A tyrosine near the N terminus of the target, a phosphoesterase from Thermoprotei, marked one side of the binding site, in a loop rich in aromatic residues. The site continued across largely hydrophobic strands to a helix bearing leucines and a lysine. The binder was a nanobody (VHH), numbered here sequentially along its chain, as is the target. All structures and binding effects described here were computed, and none was measured in a laboratory.

Target sequence: MFLTSLYHYFREFKLKVVIVSDSHDNLLNVGKFAAYVTSIGVDLIIHLGDYVSPFTLKKFLSLNVRLLGVFGNNDGDKLLLLKSLGDIGVIYDAPLETDIDGFKTLLLHGFGSRELTEKVVRYLANSSGYDLILYGHTHTYNVEKYGSTVVVNPGTLSGYLAEYPTIAVFDTKDLSISIIDIDSHKVIKNIILK

Starting nanobody: QVQLVESGGGLVQPGGSLRLSCAASGFISGLNSMGWYRQAPGKQRELVARFLLGVIKQYADSVKGRFTISGDNAKNTVYLQMNSLKPEDTAVYYCNAATSPSGWRDDDEDYWGQGTQVTVSS

Structure prediction before any mutation:
Amino acid sequence: MFLTSLYHYFREFKLKVVIVSDSHDNLLNVGKFAAYVTSIGVDLIIHLGDYVSPFTLKKFLSLNVRLLGVFGNNDGDKLLLLKSLGDIGVIYDAPLETDIDGFKTLLLHGFGSRELTEKVVRYLANSSGYDLILYGHTHTYNVEKYGSTVVVNPGTLSGYLAEYPTIAVFDTKDLSISIIDIDSHKVIKNIILK
Amino acid sequence: QVQLVESGGGLVQPGGSLRLSCAASGFISGLNSMGWYRQAPGKQRELVARFLLGVIKQYADSVKGRFTISGDNAKNTVYLQMNSLKPEDTAVYYCNAATSPSGWRDDDEDYWGQGTQVTVSS
């Protein structure tokens, strides 16, 4: 008798995707993030870099939610991070092209200074043909539309140098992206993609 | 123990369509990716389309907009819908399932089907 490996593998439509960045091993805020993710039900975590160590990834293992990530500039031991993630996900060097429920998506971390990062992202948004550009690094949340392209920075989960520790939630059913304060669970900003 | 069986290949004229199926049997612990590669005569095997983490769809640039990957959990099957076929799509198409794409782990495992021939010729 065979046990099939595909029983619950495919999740193609009506996804809830949480986007998080710059957690910087703030384990308290990672714990709040984990509780929030559990409470709302999430199909995928996207982490845009600056984890920075296996301690953060250990918390993600407990969620049983798959993770797609890119490395940030403070992720010094990439092999240790990959080993610590196990089978629940994968982390690539940025930039990474991918597809989320039909939305052509570019994952980035950042490009030197905050100002240079915002400049490069704006140039890409105006010329690249992506539906979504997701980036981190600046610790400043951002959701903006440039024609048919939406850029998203979830802000910093760590809260360091930021007014709030934040994440983003992309719900492909209603095509919304919301910036969420993880302390209050309030929606700080919201956009509709189409 | 794990078997991947492709079907749906064949001969088709340019501009035509085919739908490939890959039925999986057996158990794969920790499945990371599932999808399709192809190998044309004299070329290296290349990614065509795959699911990553069961959620993300990745496509080769050469097939974007023409090919669509989909899955059916109840049938343990992954599909590749190929539209607007071109002669350069001629290849053997292989189903692949992998437990880790990183190569970091000692137990990284790839499972491959036998392949199904797709020929696009006028």
């Amino acid at each position: 008798m065979f046990l099939t490996s595909l029983y619950h593998y495919f999740r193609e439509f009506k996804l809830k995707v949480v986007i998080v960045s710059d957690s910087h091993d703030n384990l308290l805020n990672v714990g709040k993030f984990a509780a929030y993710v559990t409470s709302i039900g999430v199909d995928l975590i996207i982490h845009l870099g600056d984890y920075v160590s296996p301690f953060t990834l250990k918390k993600f293992l407990s969620l049983n939610v798959r993770l797609l990530g890119v490395f940030g500039n403070n992720d010094g031991d990439k092999l240790l991070l990959l080993k610590s993630l196990g089978d629940i996900g994968v982390i690539y060097d940025a930039p990474l092209e991918t597809d989320i429920d039909g939305f052509k998506t570019l994952l980035l971390h950042g490009f030197g200074s905050r100002e240079l990062t915002e400049k490069v992202v704006r140039y890409l948004a105006n010329s690249s043909g992506y539906d979504l550009i997701l980036y981190g690094h600046t610790h400043t949340y951002n959701v903006e539309k440039y024609g048919s392209t939406v850029v998203v920075n979830p802000g910093t989960l760590s809260g360091y140098l930021a007014e709030y520790p934040t994440i983003a939630v992309f719900d492909t059913k209603d095509l919304s992206i919301s910036i969420i304060d993880i302390d209050s669970h309030k929606v700080i900003k919201n956009i509709i993609l189409k | 123990q794990v078997q991947l069986v492709e079907s749906g290949g064949g001969l088709v004229q340019p501009g035509g369509s085919l739908r490939l199926s890959c039925a999986a049997s057996g158990f794969i612990s920790g499945l990371n990716s599932m999808g399709w590669y192809r190998q044309a005569p004299g070329k290296q095997r290349e990614l065509v389309a795959r699911f990553l983490l069961g959620v993300i769809k990745q496509y080769a640039d050469s097939v974007k907009g023409r090919f669509t990957i989909s899955g059916d959990n109840a049938k343990n099957t992954v599909y590749l819908q190929m539209n607007s076929l071109k002669p350069e799509d001629t290849a053997v198409y292989y189903c692949n399932a992998a437990t880790s794409p990183s190569g970091w782990r000692d137990d990284d495992e790839d499972y491959w089907g036998q392949g199904t021939q797709v020929t696009v010729s006028s």

In the starting model, CDR1 lay against the target's N-terminal segment, CDR2 spanned the aromatic loop and the strands, and CDR3 reached the helix. Each variant was made from the best design so far, called the baseline, and compared with it.

## Variant 1: Val55→Tyr

Val55 in CDR2, which rested against target Leu15 and Leu44, was replaced by tyrosine. Predicted binding was weaker, and valine stayed.

Tyr55 kept both leucine contacts, reached target Arg11 and hydrogen-bonded to the backbone of target Asp43. Nearby, binder Ile56 and Gln58 gained contacts, but Phe51 and Lys57 stopped packing against target Glu12, and binder Leu52 left target Val90. The large ring probably fitted only by displacing the rest of CDR2.

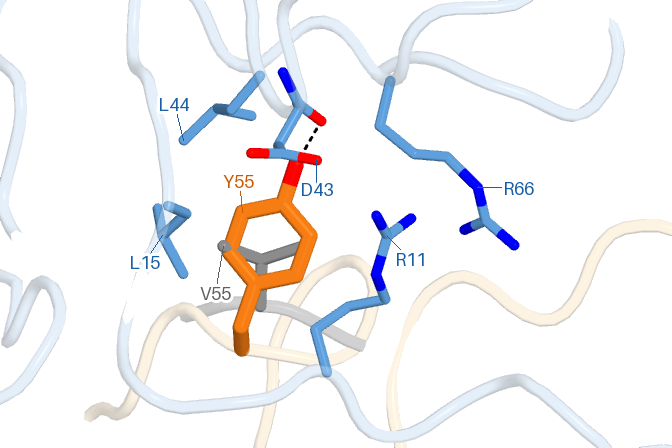
Val55→Tyr, with the old side chain in gray, the new one in orange, and target Arg11, Leu15, Asp43, Leu44 and Arg66 in blue. Here and below, any dashes link polar atoms that lie close in one sampled model; the description keeps to bonds found in a majority of the models.

## Variant 2: Thr99→Asn/Ser100→Glu

Two CDR3 residues changed together: Thr99, which grazed target Asp87, and Ser100, which had no lasting contact. The pair came out ahead in the prediction and became the baseline.

Asn99 had no steady partner, and Glu100 only brushed target Gly89, Val90 and Tyr92. Binder Val55 gained target Arg11, while binder Leu31, Asn32 and Gly54 lost contacts with target Tyr9. These shifts do not readily explain the gain, and neither mutation can be credited alone.

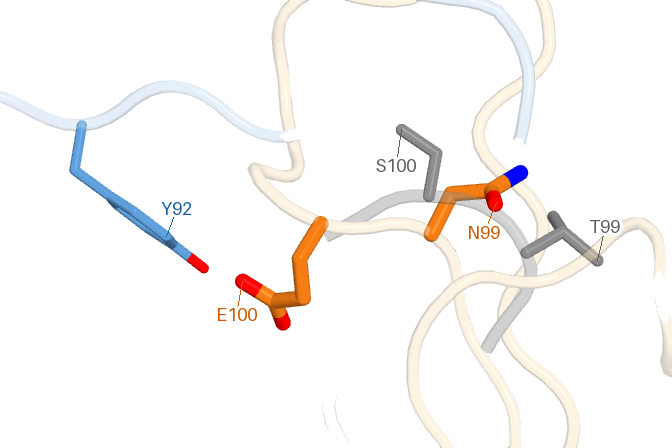
Thr99→Asn/Ser100→Glu, shown with target Tyr92.

## Variant 3: Val55→Tyr

Tyrosine was placed at position 55 of the new baseline, where valine touched target Arg11, Leu44 and Arg66. Predicted affinity decreased sharply, and the mutation was dropped.

The nanobody could not be placed reliably on the target. Both backgrounds thus suggested that this spot had room for a compact hydrophobic side chain but little for an aromatic ring.

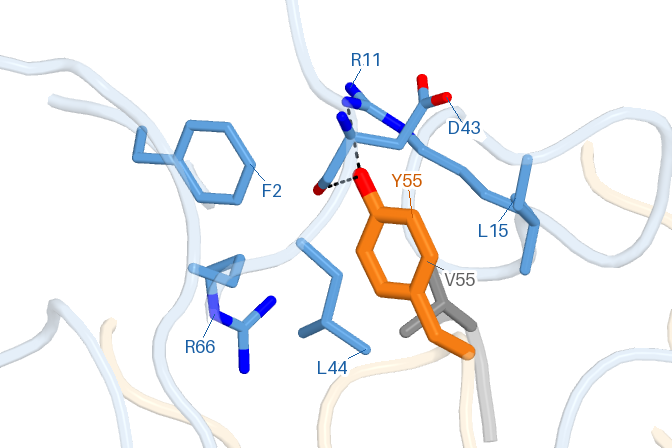
Val55→Tyr among target Phe2, Arg11, Leu15, Asp43, Leu44 and Arg66.

## Variant 4: Leu52→Ile

Leu52 in CDR2, lying on the target's strand residues Val90 and Tyr92, became isoleucine. The result was a better predicted binder, and the mutation was carried forward.

Ile52 retained only the Val90 contact, but its neighbors shifted. Binder Val55 exchanged target Arg11 for Leu15, and binder Ile56 gained target Leu44 and Thr98. Moving the side-chain branch closer to the backbone may have seated CDR2 better on the hydrophobic strands.

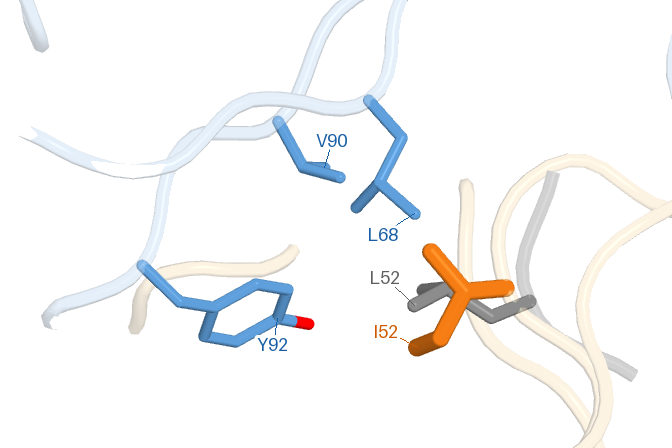
Leu52→Ile beside target Leu68, Val90 and Tyr92.

## Variant 5: Ile56→Tyr

Tyrosine replaced Ile56, a CDR2 residue nestled against target Leu44, Leu68 and Thr98. Predicted binding was much weaker, so the baseline stood.

Tyr56 kept those partners and added target Ile46 and Ile100. Elsewhere, binder Val55 lost target Leu15, binder Tyr59 lost target Asp99, and binder Arg105 lost its hydrogen bond to the backbone of target Gly86. The ring touched more of the target, but probably wedged the surrounding interface apart and may have put a polar hydroxyl in nonpolar surroundings.

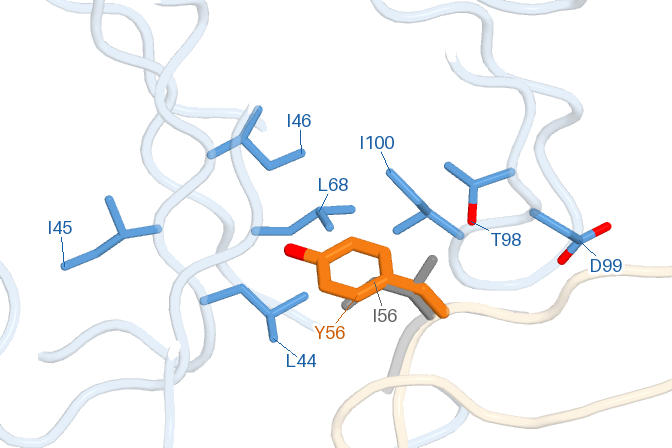
Ile56→Tyr with target residues including Leu44, Ile46, Leu68, Thr98 and Ile100.

## Variant 6: Lys57→Asn

Lys57 in CDR2 was changed to asparagine. The lysine had lain against target Glu12 and formed a salt bridge with it, while its backbone hydrogen-bonded to that of target Asp99. This variant fell far behind in the prediction and was discarded.

No dependable binding pose emerged. Asparagine is short and neutral, so loss of the salt bridge was the likeliest cause.

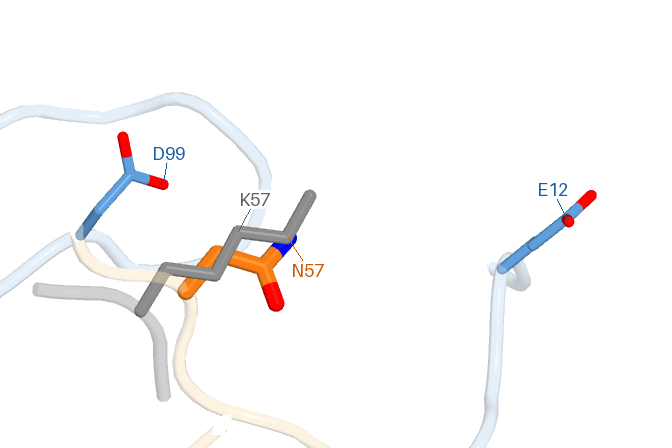
Lys57→Asn with target Glu12 and Asp99.

## Variant 7: Ile56→Val

Ile56, still against target Leu44, Leu68 and Thr98, was shortened by one carbon to valine. Predicted affinity increased, and Val56 joined the baseline.

Valine gave up target Leu44, kept Leu68 and Thr98, and gained Ile100. Target Tyr92 now received packing from binder Ile52 and a hydrogen bond from binder Glu100. Together with the tyrosine result, this suggested that a small hydrophobic residue here let the neighboring loops settle against the target.

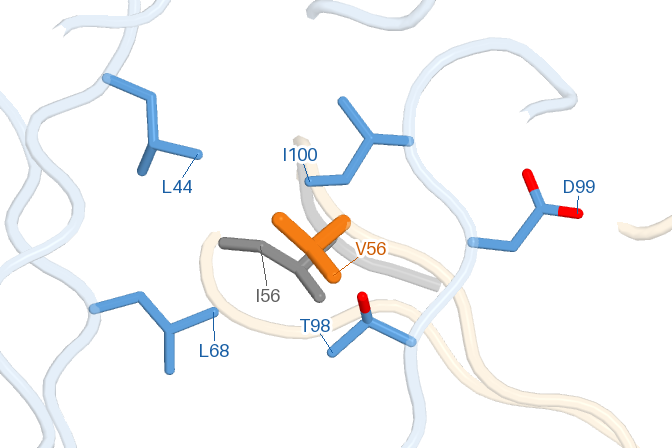
Ile56→Val among target Leu44, Leu68, Thr98, Asp99 and Ile100.

## Variant 8: Ser29→Ile/Arg105→Ser

Ser29 in CDR1, in faint contact with target Tyr9 and Asp87, became isoleucine. Arg105 in CDR3, hydrogen-bonded to the backbone of target Gly86, became serine. The combination was a far poorer predicted binder, and neither mutation was kept.

The modelled complex was too uncertain to yield contacts. Added bulk near the aromatic loop or loss of the arginine's hydrogen bond could have been responsible, and this variant alone could not separate them.

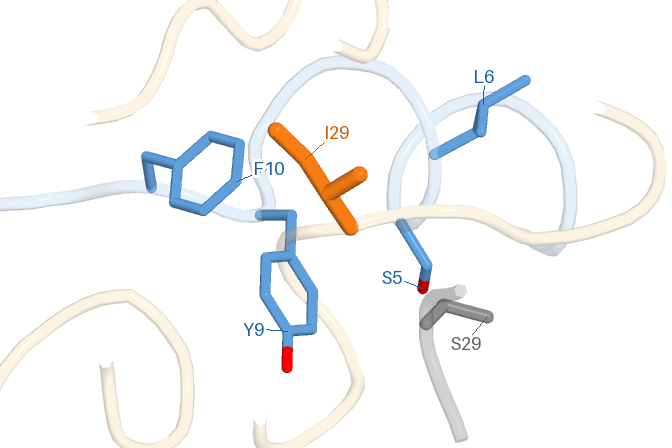
Ser29→Ile, with the variant laid onto the earlier design's pose beside target Ser5, Leu6, Tyr9 and Phe10.

## Variant 9: Pro101→Asn/Trp104→Phe

Both mutations lay where CDR3 met the helix: Pro101 touched target Leu82, and Trp104 touched target Leu79 and Leu82. Predicted binding was essentially unchanged, and the baseline was retained.

Asn101 lay against target Leu85 instead, while Phe104 held the same leucines as tryptophan had. A smaller ring appeared sufficient for this hydrophobic patch, at least in this pairing.

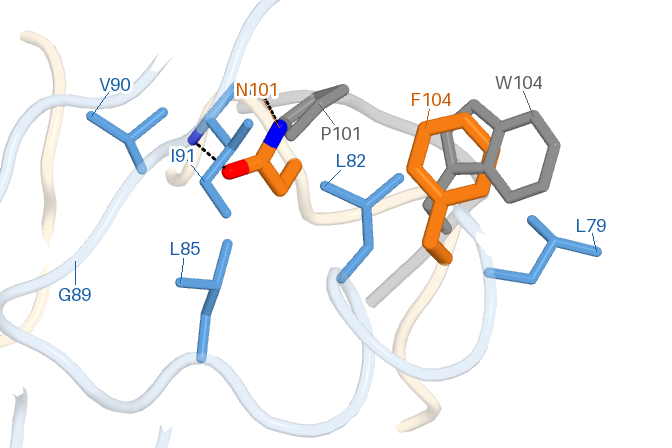
Pro101→Asn/Trp104→Phe with target residues including Leu79, Leu82 and Leu85.

## Variant 10: Gly54→Thr/Tyr59→His

In CDR2, threonine replaced Gly54, which shared a backbone hydrogen bond with target Arg11, and histidine replaced Tyr59, which leaned on target Asp99. The pair was expected to hurt binding and was not adopted.

Thr54 kept the backbone bond, pressed into the aromatic loop, and added hydrogen bonds to target Arg66 and the backbone of Tyr7 and Tyr9. His59 only skimmed target Asp99, however, and binder Ile28 and Leu31 lost hold of target Tyr9. Either crowding of the loop or reduced packing at position 59 might have outweighed the new bonds.

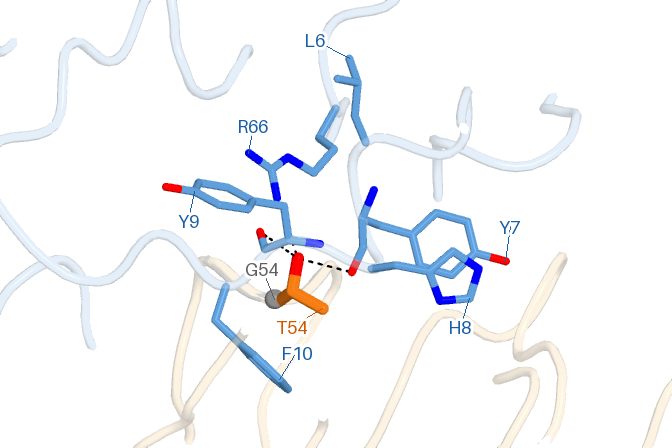
Gly54→Thr beside target Leu6 through Phe10 and Arg66.

## Variant 11: Arg50→Phe

Arg50 in CDR2, which only just reached target Tyr92, was mutated to phenylalanine. Predicted affinity decreased, so arginine remained.

Phe50 found no stable partner. Binder Glu100 lost its hydrogen bond to target Tyr92, and binder Pro101 lost target Leu82, alongside some rearrangement at the aromatic loop. The arginine may have contributed indirectly, by helping to position CDR3.

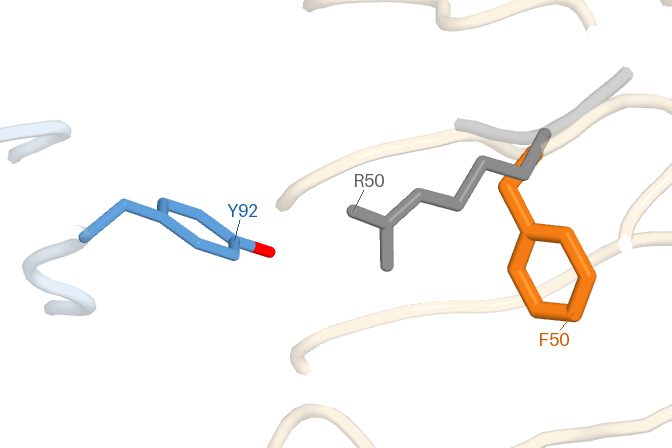
Arg50→Phe, shown with target Tyr92.

## Variant 12: Ile28→Val

Ile28 in CDR1, which sat against target Tyr9, was trimmed to valine. The prediction came out about level, and isoleucine was kept.

Val28 made no persistent contact with the target, suggesting that this packing against Tyr9 contributed little.

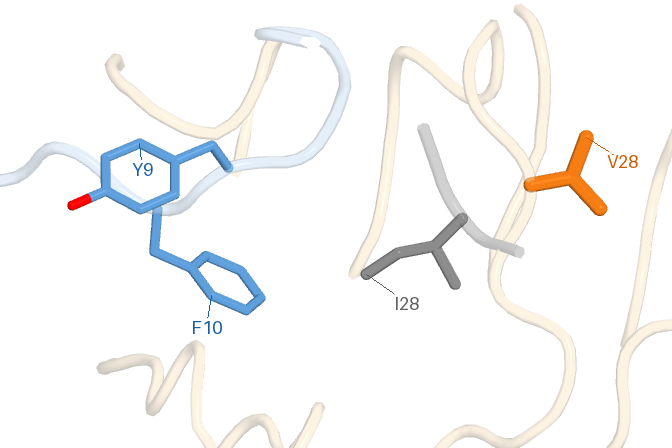
Ile28→Val with target Tyr9 and Phe10.

## Variant 13: Gly30→Arg

Arginine was introduced at Gly30 in CDR1, previously in marginal contact with target Asp87. Predicted affinity hardly moved, and the mutation was left out.

Arg30 lay against Asp87 without forming a salt bridge. The binder gained contacts with target Leu6, Tyr9 and Leu67, but its Ile28 left target Tyr9 and its Val56 left target Ile100. The gains and losses may have cancelled.

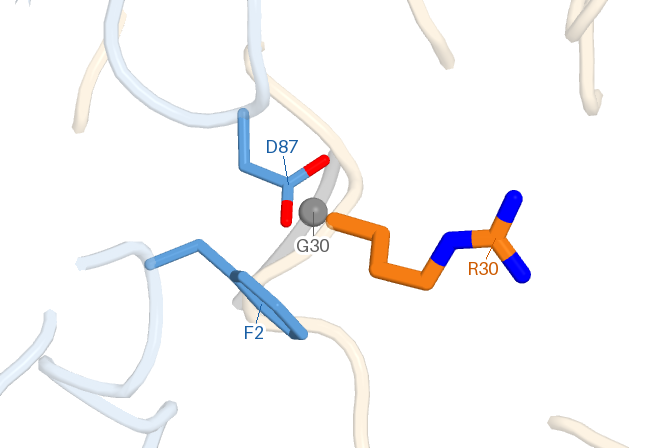
Gly30→Arg with target Phe2 and Asp87.

## Variant 14: Phe27→Gly

Phe27 in CDR1, which had no steady target partner in this baseline, was reduced to glycine. Predicted binding stayed about the same, and the baseline did not change.

Gly27 also stayed clear of the target, and the only loss was the packing of framework Asn73 against target Tyr7. The ring appeared dispensable for the modelled interface.

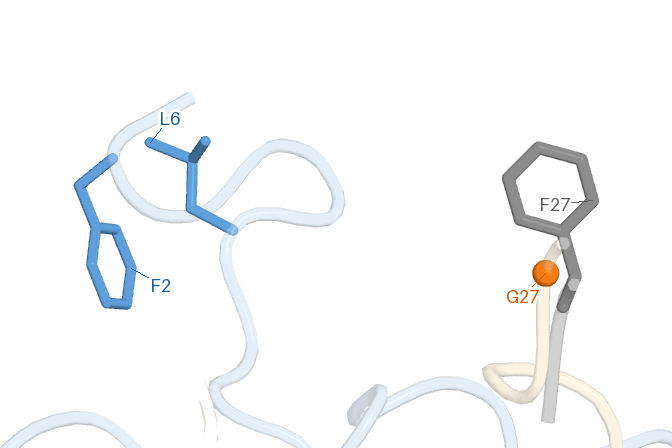
Phe27→Gly with target Phe2 and Leu6.

## Variant 15: Ser29→Ile

Ser29, lightly touching target Tyr9 and Asp87, became isoleucine with binder Arg105 left intact. The mutation was expected to hurt binding severely and was rejected.

Again there was no trustworthy pose. Ser29→Ile was therefore enough to produce a loss like that of variant 8, leaving the effect of Arg105→Ser unknown. A larger, wholly nonpolar side chain may have crowded the target's N-terminal segment or distorted CDR1.

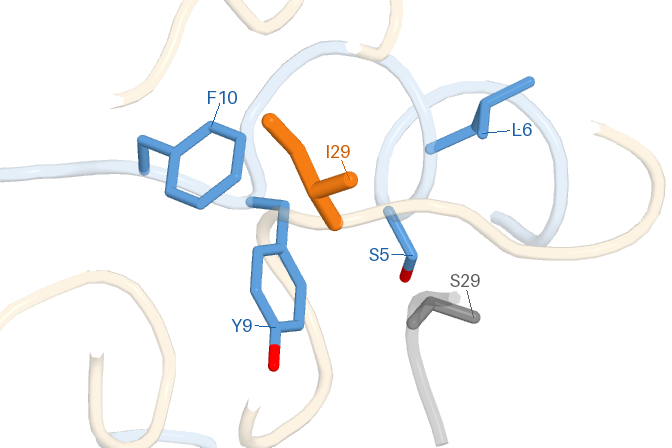
Ser29→Ile overlaid on the earlier design's pose, with target Ser5, Leu6, Tyr9 and Phe10.

## Variant 16: Ser29→Thr/Trp104→Val

Threonine replaced Ser29 at the edge of target Tyr9 and Asp87, while valine replaced Trp104 against target Leu79 and Leu82. The variant came out neither ahead nor behind in the prediction and was not carried forward.

Thr29 hydrogen-bonded to the backbone of target Thr4, and Val104 kept both leucines. Threonine branches as isoleucine does, so size or polarity seemed to matter more than branching at position 29. Position 104 apparently did not need an aromatic ring, although offsetting effects could not be excluded.

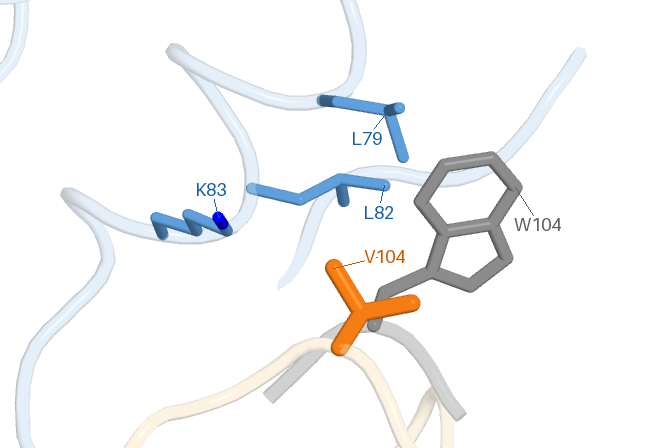
Trp104→Val beside target Leu79, Leu82 and Lys83.

## Variant 17: Ile28→Leu

Ile28, in contact with target Tyr9, was exchanged for its isomer leucine. Predicted affinity was much as before, and the baseline held.

Leu28 preserved the Tyr9 contact, and binder Asp106 gained a salt bridge with target Lys83 without evident benefit. As with valine, the exact shape of this hydrophobic side chain seemed unimportant.

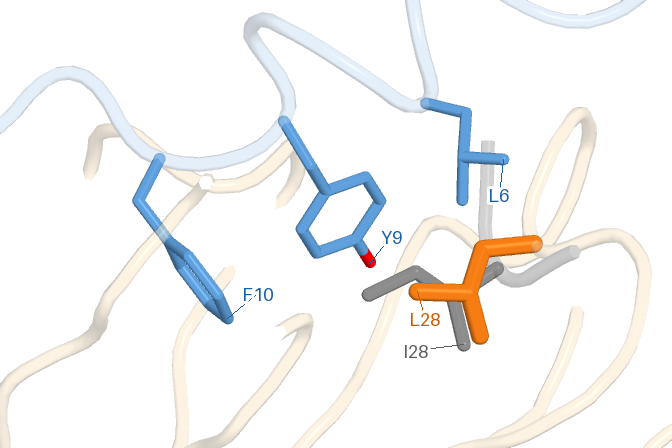
Ile28→Leu with target Leu6, Tyr9 and Phe10.

## The resulting design

The best design was variant 7, carrying Leu52→Ile/Ile56→Val/Thr99→Asn/Ser100→Glu. Its predicted binding was much stronger than that of the starting nanobody, and its interface was modelled with confidence.

Final sequence: QVQLVESGGGLVQPGGSLRLSCAASGFISGLNSMGWYRQAPGKQRELVARFILGVVKQYADSVKGRFTISGDNAKNTVYLQMNSLKPEDTAVYYCNAANEPSGWRDDDEDYWGQGTQVTVSS

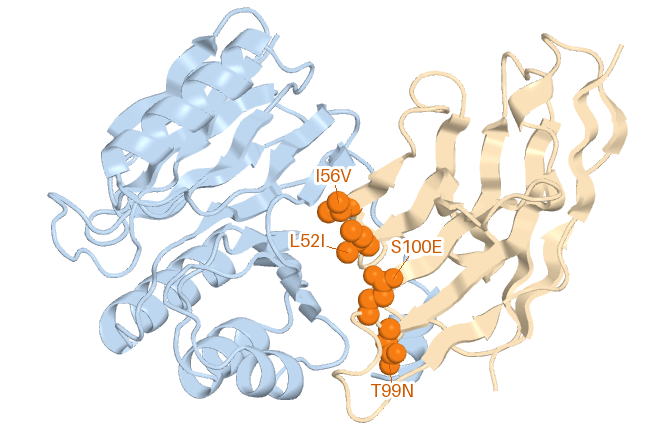
The whole final complex, with the target in pale blue, the binder in pale orange and the side chains that differ from the start as orange spheres.

## What the target wants from a binder

The predictions favored an interface carried by CDR2, with compact aliphatic side chains on the target's strands. Binder Ile52 met target Tyr92, and binder Leu53, never varied, covered target Arg66, Leu68, Ile88 and Val90. Valine was the preferred residue among those tried at binder position 55, against target Leu15, Leu44 and Arg66, and at position 56, against target Leu68, Thr98 and Ile100.

Around this core, the predictions favored keeping binder Lys57 for its salt bridge with target Glu12, and binder Arg50 despite its slight direct contact. The binder pairs Gly54 with Tyr59 and Asn99 with Glu100 were also preferred, though each was tested only as a pair. Position 29 suited a small polar residue, serine or threonine. Positions 27, 28 and 30 tolerated the changes tried, and position 104 accepted smaller hydrophobic residues in double mutants.

The changes to avoid, according to the predictions, were tyrosine at binder position 55 or 56, isoleucine at 29, asparagine at 57 and, less severely, phenylalanine at 50 or Gly54→Thr/Tyr59→His. In CDR2, a side chain that let its neighbors fit was expected to help more than a larger one that made extra contacts of its own.